# Editing a nanobody against signal peptidase complex subunit 3

The surface this nanobody covered was mostly a set of beta strands on signal peptidase complex subunit 3 from Tetraselmis. It mixed nonpolar alanine, valine and phenylalanine with glutamines and charged side chains.

Target sequence: MHSVLVRANALLTFAGTTLSFMALGAMFTDFFHKSSPEVAMSIKSVERLYNTPSGNDEAYVVMDLQADLRSVFSWNTKQLFLFINVEYETNKNQLNQVVVFDKIVQTRESAVISNKKLRNKYNLVDQGRNLRGRQVNLTVTWQVMPIVGALYTQSQTFQATLPKEYVVSKGFRY

Starting nanobody: EVQLVESGGGVVQPGGSLRLSCVASRITYILKAMAWYRQTPGNQRDWLATIFKSGRTNYADSVKGRFTVSRDNAKNTVYLQMNSLRPEDTALYYCRDIQYNYWGQGTLVTVSS

This is the structural model for those sequences.
Amino acid sequence: MHSVLVRANALLTFAGTTLSFMALGAMFTDFFHKSSPEVAMSIKSVERLYNTPSGNDEAYVVMDLQADLRSVFSWNTKQLFLFINVEYETNKNQLNQVVVFDKIVQTRESAVISNKKLRNKYNLVDQGRNLRGRQVNLTVTWQVMPIVGALYTQSQTFQATLPKEYVVSKGFRY
Amino acid sequence: EVQLVESGGGVVQPGGSLRLSCVASRITYILKAMAWYRQTPGNQRDWLATIFKSGRTNYADSVKGRFTVSRDNAKNTVYLQMNSLRPEDTALYYCRDIQYNYWGQGTLVTVSS
């Protein structure tokens, strides 16, 4: 009875030690993996930019996303979680962020994205009248989820400027 | 801040070819993504092509097969080779830095007989 528990504990310790070394080896080889993701994102058009009756500016934008994330995939890559934020600062709020798109990329082949009519999933709403002429950041983020090891995150930021005047019909194209 | 200057526009006959250049100055780094746009009278700017630092390219369906974008990273210059030009290709052509959202002044291309 006592020797069975000791031997069971030794096996679990050995298995844990071996798996730990294998995980460290995997992480070490992945450290030398070089990636060169290529991402371009811009505002294609602004369909609406207006002040609501409640006094809040709202914007409906169409964006162009071109991404090739195939080089981020290594033998140790399970999937990528891609998401896109629109970010800006105002006098009242130091940072405003709106998530406009997300996607799980599970294969290297599906890591090529060309979405020429990417609309904001949630309304871009300002708490005041701060969207006209506003310079915003479009930040594309991908979380790399490895098979073995810790998640890590990479991003690239693109600058865009909203129209200087409200847009209520026909849209504004870039 | 980057400064973009387009050149190479002019008048050409239908079926002809023209090569545009876009020089990026006032920077010490290589721009990650550059794009070409065109604007016809009375219309908004239309995307034509994008080229990445690596030389990878994407094209609009309207110009695929006729236009070729390339770059010379040593000169920080992007080129647009336009072949088999048609009268509907008459427009003001712009280059754009996608990352920092800078535009050039544009160069006029006229396709007419």

Every structure and outcome here was computed, and none was checked by experiment. A script chose the edits and applied each step to the best design so far, called the parent. Edits always refer to the binder, and numbering runs sequentially along each chain rather than following an antibody scheme.

## Step 1: T50I/F52L

With T50I/F52L, the nanobody was predicted to rank far below the parent as a binder. In the parent's CDR2 loop, T50 hydrogen-bonded to target Q66, while F52 lay across target E38, V39 and A40. The variant could not be placed reliably, and losing either the hydroxyl or the ring may have been responsible.

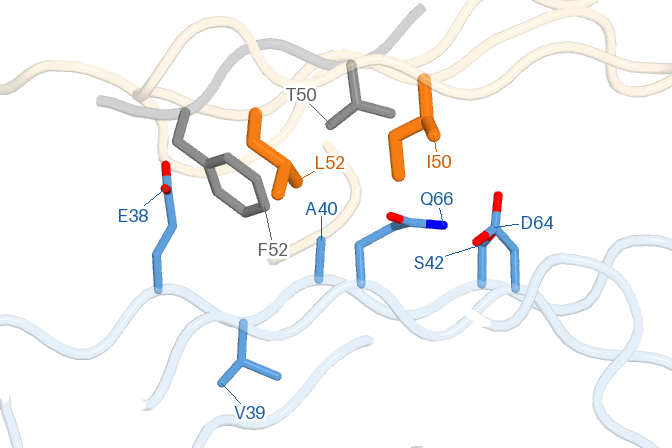
T50I/F52L near target E38, V39, A40 and Q66, with old side chains gray, new ones orange and target residues blue. The close-ups each come from a single predicted structure, whose polar contacts are dashed; the text follows the consensus of the predictions, so the two can differ.

## Step 2: T50L/S54K

In the T50L/S54K variant, predicted binding was stronger than in the parent. Binder L50 traded the hydrogen bond for packing against target A40 and Q66. Also in CDR2, S54 had hydrogen-bonded to target E38, whereas the longer K54 reached target S36. Better nonpolar cover or the extra reach may have outweighed two lost framework contacts. This became the parent.

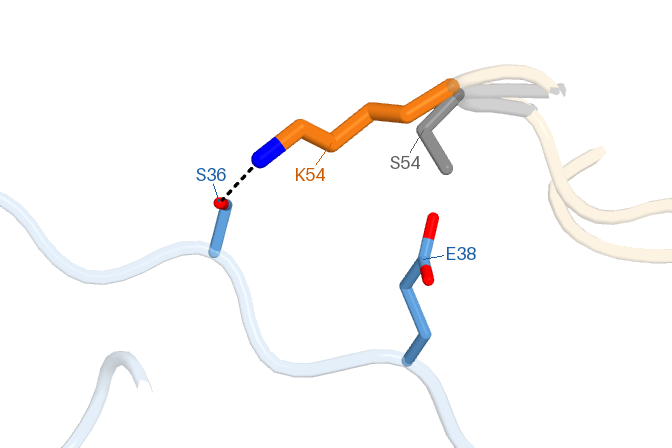
S54K beside target S36 and E38.

## Step 3: K32E/Y100P

The binder with K32E/Y100P fell far short of the parent in predicted binding. K32 in CDR1 had only grazed target Q156, as had Y100 in CDR3 with target Q159, yet no dependable complex emerged. Such light contacts hardly explain that, though proline may have distorted the neighboring backbone hydrogen bond between binder Q99 and target Q159.

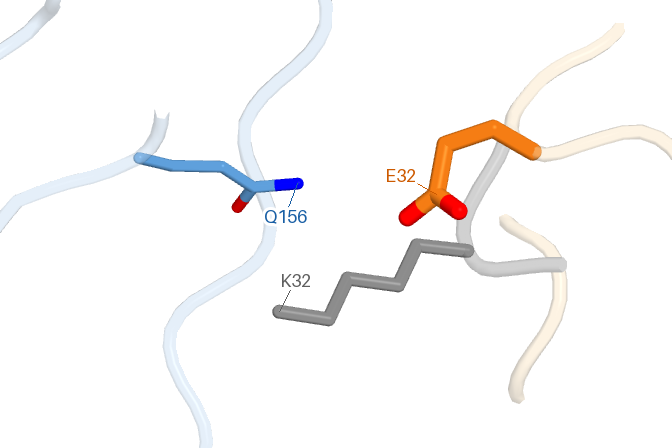
K32E beside target Q156.

## Step 4: K54W/I98R

Computed affinity after K54W/I98R stood far below the parent's. Binder K54 had bonded to target S36, and I98 in CDR3 had rested against target A40 and F158. The variant's placement was uncertain. A charge may have suited that nonpolar patch poorly, or tryptophan may have crowded CDR2.

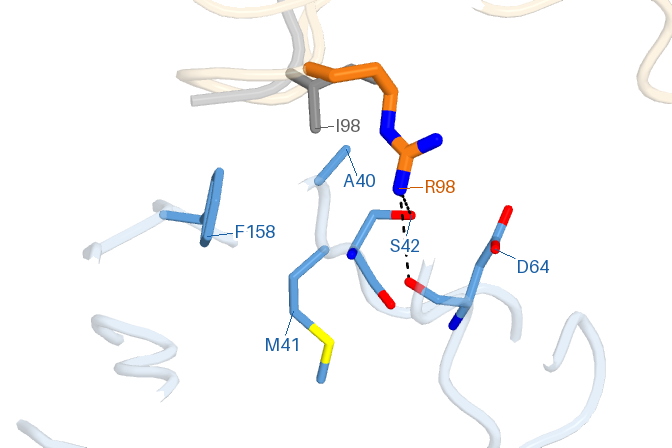
I98R among target A40, S42, D64 and F158.

## Step 5: L50F/I98P

Under L50F/I98P, the interface was predicted to become much weaker. Both original side chains touched target A40, and their replacements left no trustworthy binding arrangement. Phenylalanine's bulk and proline's backbone constraint were both plausible causes.

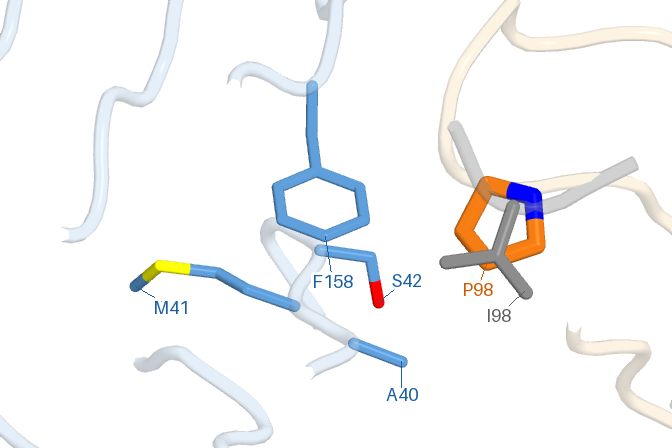
I98P near target A40, S42 and F158.

## Step 6: R56Q/Q99N

R56Q/Q99N made little difference to predicted binding. In CDR2, glutamine removed R56's salt bridge to target D68, but also its unfavorable closeness to positive target R70, so the effects may have canceled. Binder N99 retained contact with target F158 and the bond to target Q159, which used only backbone atoms. The parent stayed.

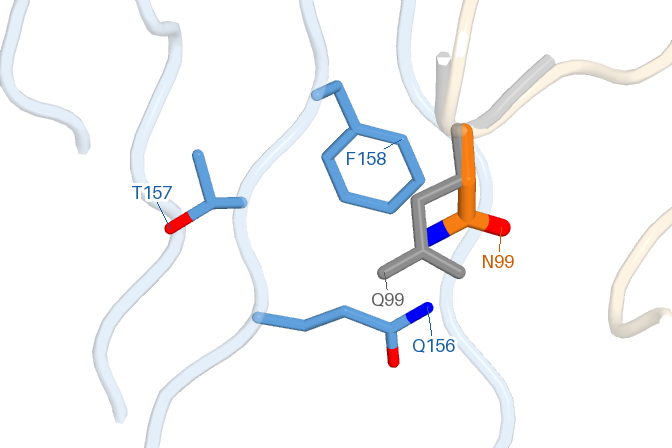
Q99N beside target Q156, T157 and F158.

## Step 7: I98L/Y100F

With I98L/Y100F, the binder ranked below the parent in predicted affinity. Binder L98 only skimmed target A40 and F158, where isoleucine had fitted closely, and binder Q99 lost its packing against that phenylalanine. Binder position 100 remained marginal. Side-chain shape at 98 may therefore have mattered, although that edit was not isolated.

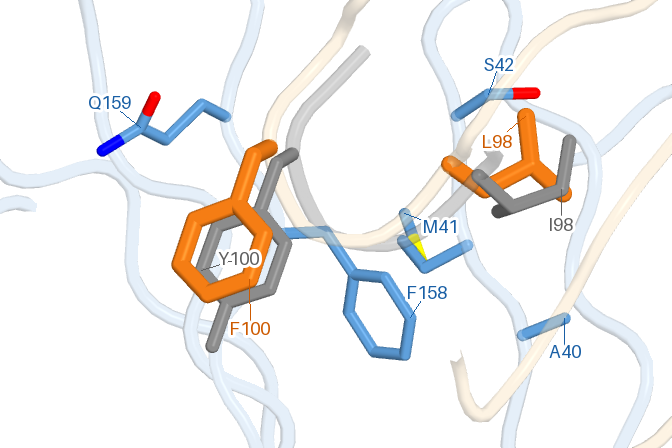
I98L/Y100F near target A40, F158 and Q159.

## Step 8: F52H/K53H

In the F52H/K53H variant, modelled binding was much weaker than in the parent. Binder F52 had covered target E38, V39, A40 and Q66, while its neighbor K53 had no lasting contact. With no reliable complex to inspect, the smaller, more polar ring at 52 was only the likelier suspect.

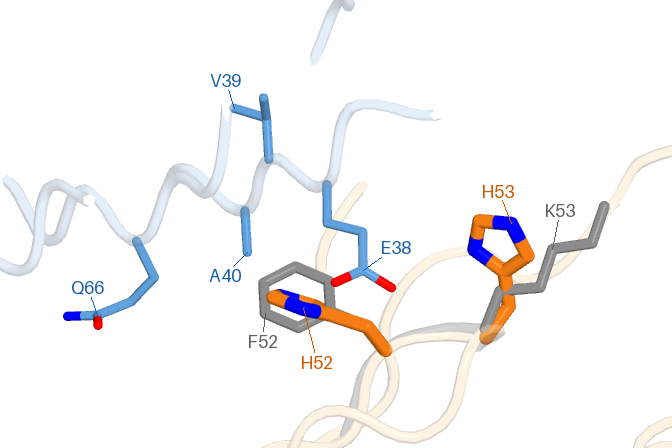
F52H/K53H laid onto the parent's pose, beside target E38, V39, A40 and Q66.

## Step 9: F52V/R96Y

The binder with F52V/R96Y was predicted to underperform the parent by a wide margin. Valine probably could not span the strand surface under binder F52. However, CDR3 also lost R96, a positive residue brushing target S42, so the lack of a settled complex could reflect either edit.

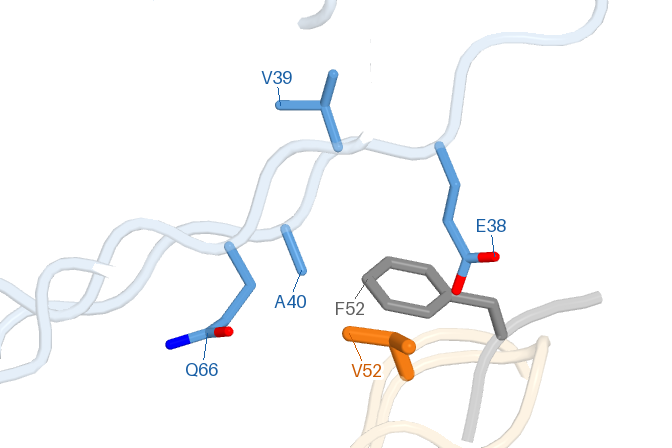
F52V against target E38, V39, A40 and Q66.

## Step 10: K32R/N58F

Expected affinity after K32R/N58F stood about level with the parent's. In CDR2, F58 exchanged a hydrogen bond to target Q66 for packing against target Q66, V112 and S114, apparently an even trade. Binder R32 found no consistent partner. Neither edit was kept.

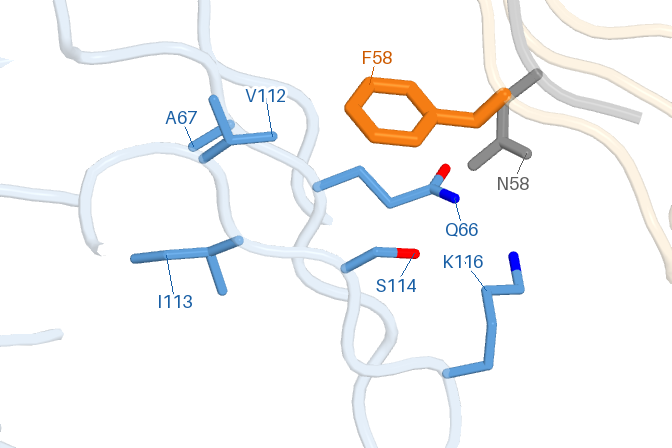
N58F near target Q66, V112 and S114.

## Step 11: F52L/Y100F

Under F52L/Y100F, the computed interface became far weaker, with no clear placement on the target. Y100F had also appeared in step 7, where a complex still formed. That pointed toward the loss of binder F52's flat ring over target E38 to A40, without proving it.

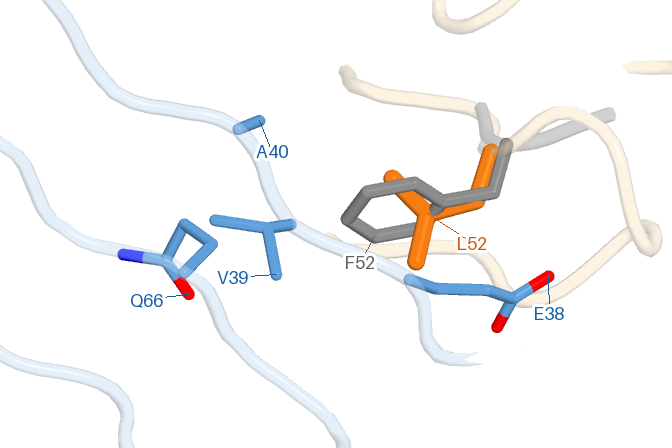
F52L laid onto the parent's pose, near target E38, V39, A40 and Q66.

## Step 12: K32N/I98Y

K32N/I98Y made predicted binding stronger. Binder Y98 kept the contacts with target A40 and F158 and extended to target S42, which also gained a hydrogen bond from binder R96. Binder N32 stayed at the fringe by target Q156. A ring with a polar tip may have suited this mixed patch, offsetting losses elsewhere, including binder K54's bond to target S36. Both edits passed into the new parent.

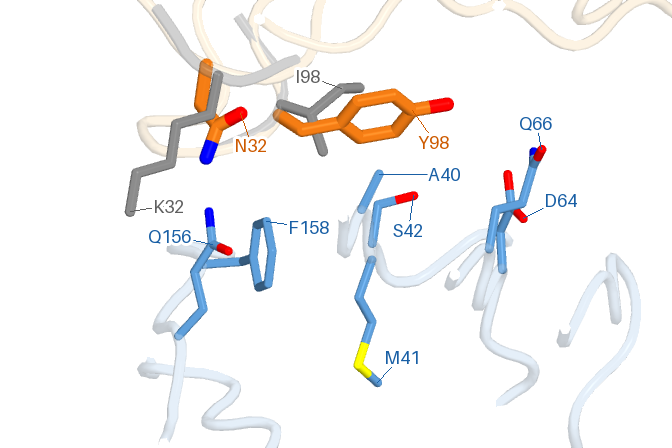
K32N/I98Y with target A40, S42, D64, Q156 and F158.

## Step 13: L50S/Y98G

With L50S/Y98G, the design was predicted to rank far below the parent. Both edits stripped away side-chain bulk that had met target A40, along with target Q66, S42 and F158. No convincing complex remained, perhaps because too little of that surface was covered.

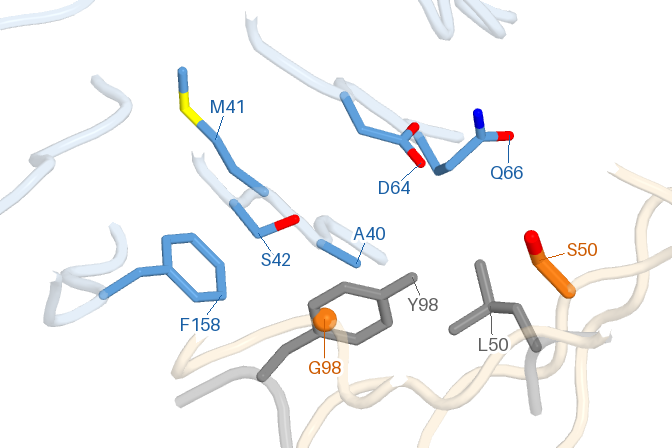
L50S/Y98G around target A40, S42, Q66 and F158.

## Step 14: R56D/Y100N

In the R56D/Y100N variant, modelled binding was about as strong as in the parent. Binder position 56 lost salt bridges to target E38 and D68 and put a negative charge beside the former, while binder N100 still only brushed target Q159. Binder K54 regained its bond to target S36, but the contacts did not fully explain this tolerance. The parent was retained.

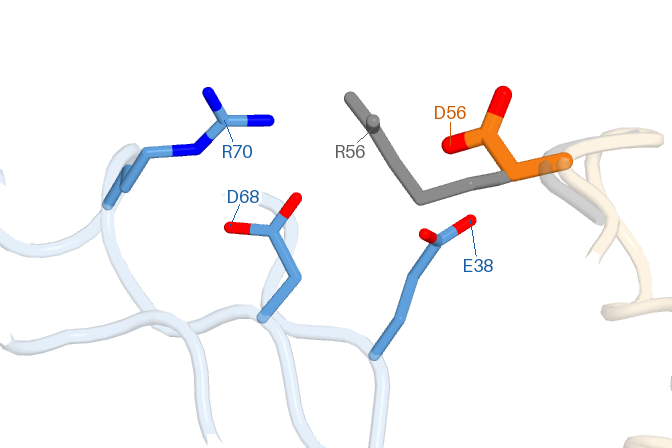
R56D near target E38, D68 and R70.

## Step 15: N32K/R56W

The binder with N32K/R56W was predicted to outbind the parent. Binder W56 gave up the salt bridges and settled against nonpolar target V112, while the restored K32 lightly touched target E38 and Q156. Binder A33, F52 and K53 gained contacts with target A40, A67 and E38, respectively. Broader packing and relief from repulsion by target R70 may both have helped. This became the parent.

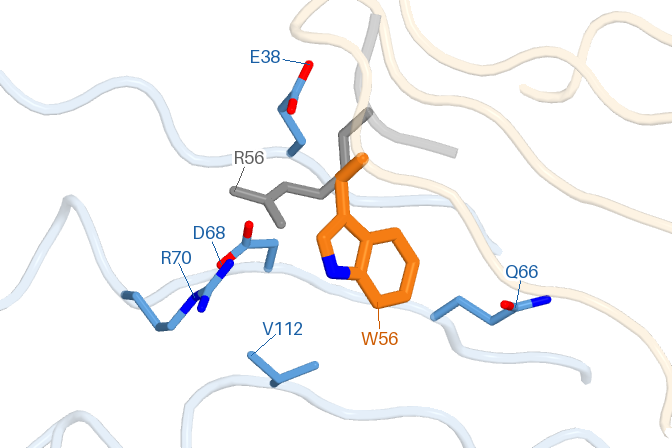
R56W among target E38, D68, R70 and V112.

## Step 16: K53L/N58L

Predicted affinity after K53L/N58L stood below the parent's. Binder L58 touched target Q66 but could not replace asparagine's hydrogen bonds to target Q66 and S114. Binder position 53 also lost its backbone bond to target E38. Either loss could have mattered, and leucine offered less compensating contact at 58 than phenylalanine had.

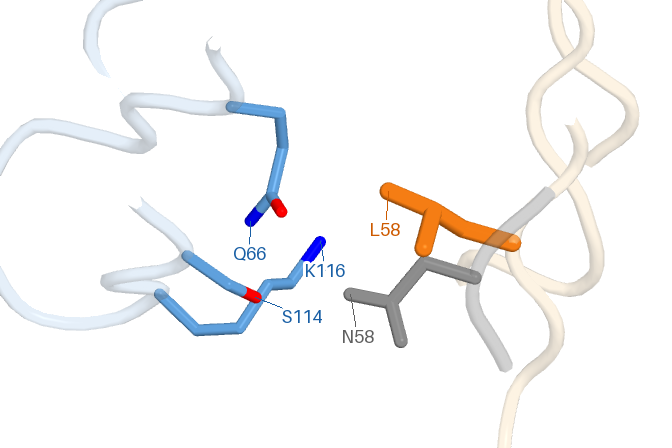
N58L beside target Q66, S114 and K116.

## The resulting design: T50L/S54K/R56W/I98Y

The design from step 15 was the best overall, with a confidently modelled interface and far better predicted binding than the start. Binder position 32 had returned to its original lysine.

Final sequence: EVQLVESGGGVVQPGGSLRLSCVASRITYILKAMAWYRQTPGNQRDWLALIFKKGWTNYADSVKGRFTVSRDNAKNTVYLQMNSLRPEDTALYYCRDYQYNYWGQGTLVTVSS

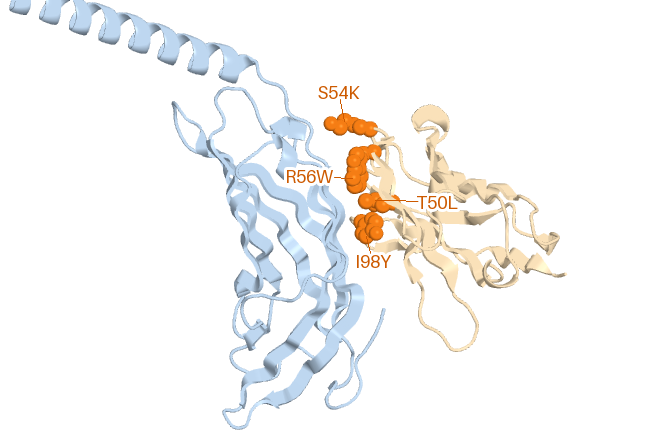
The whole final complex, with the target pale blue, the binder pale orange and the T50L/S54K/R56W/I98Y side chains as orange spheres.

## What this target wants from a binder

The predictions favored close packing on the strands around target A40 and Q66, mainly from CDR2 and CDR3. On the binder, that meant leucine at 50, phenylalanine at 52 and tyrosine at 98, which in the final model both met target F158 and hydrogen-bonded to target D64. Tryptophan at binder position 56 extended the packing to target V112, and salt bridges from that position appeared dispensable.

Around this center, the favored design kept hydrogen bonds from binder K54 to target S36, binder N58 to target Q66 and S114, and binder R96 to target S42. The backbones of binder K53 and Q99 held target E38 and Q159.

Because edits came in pairs, individual blame remained an inference. Still, the predictions argued against replacing binder F52, putting proline in CDR3 at 98 or 100, placing arginine or leucine at 98, or shrinking 50 and 98 together.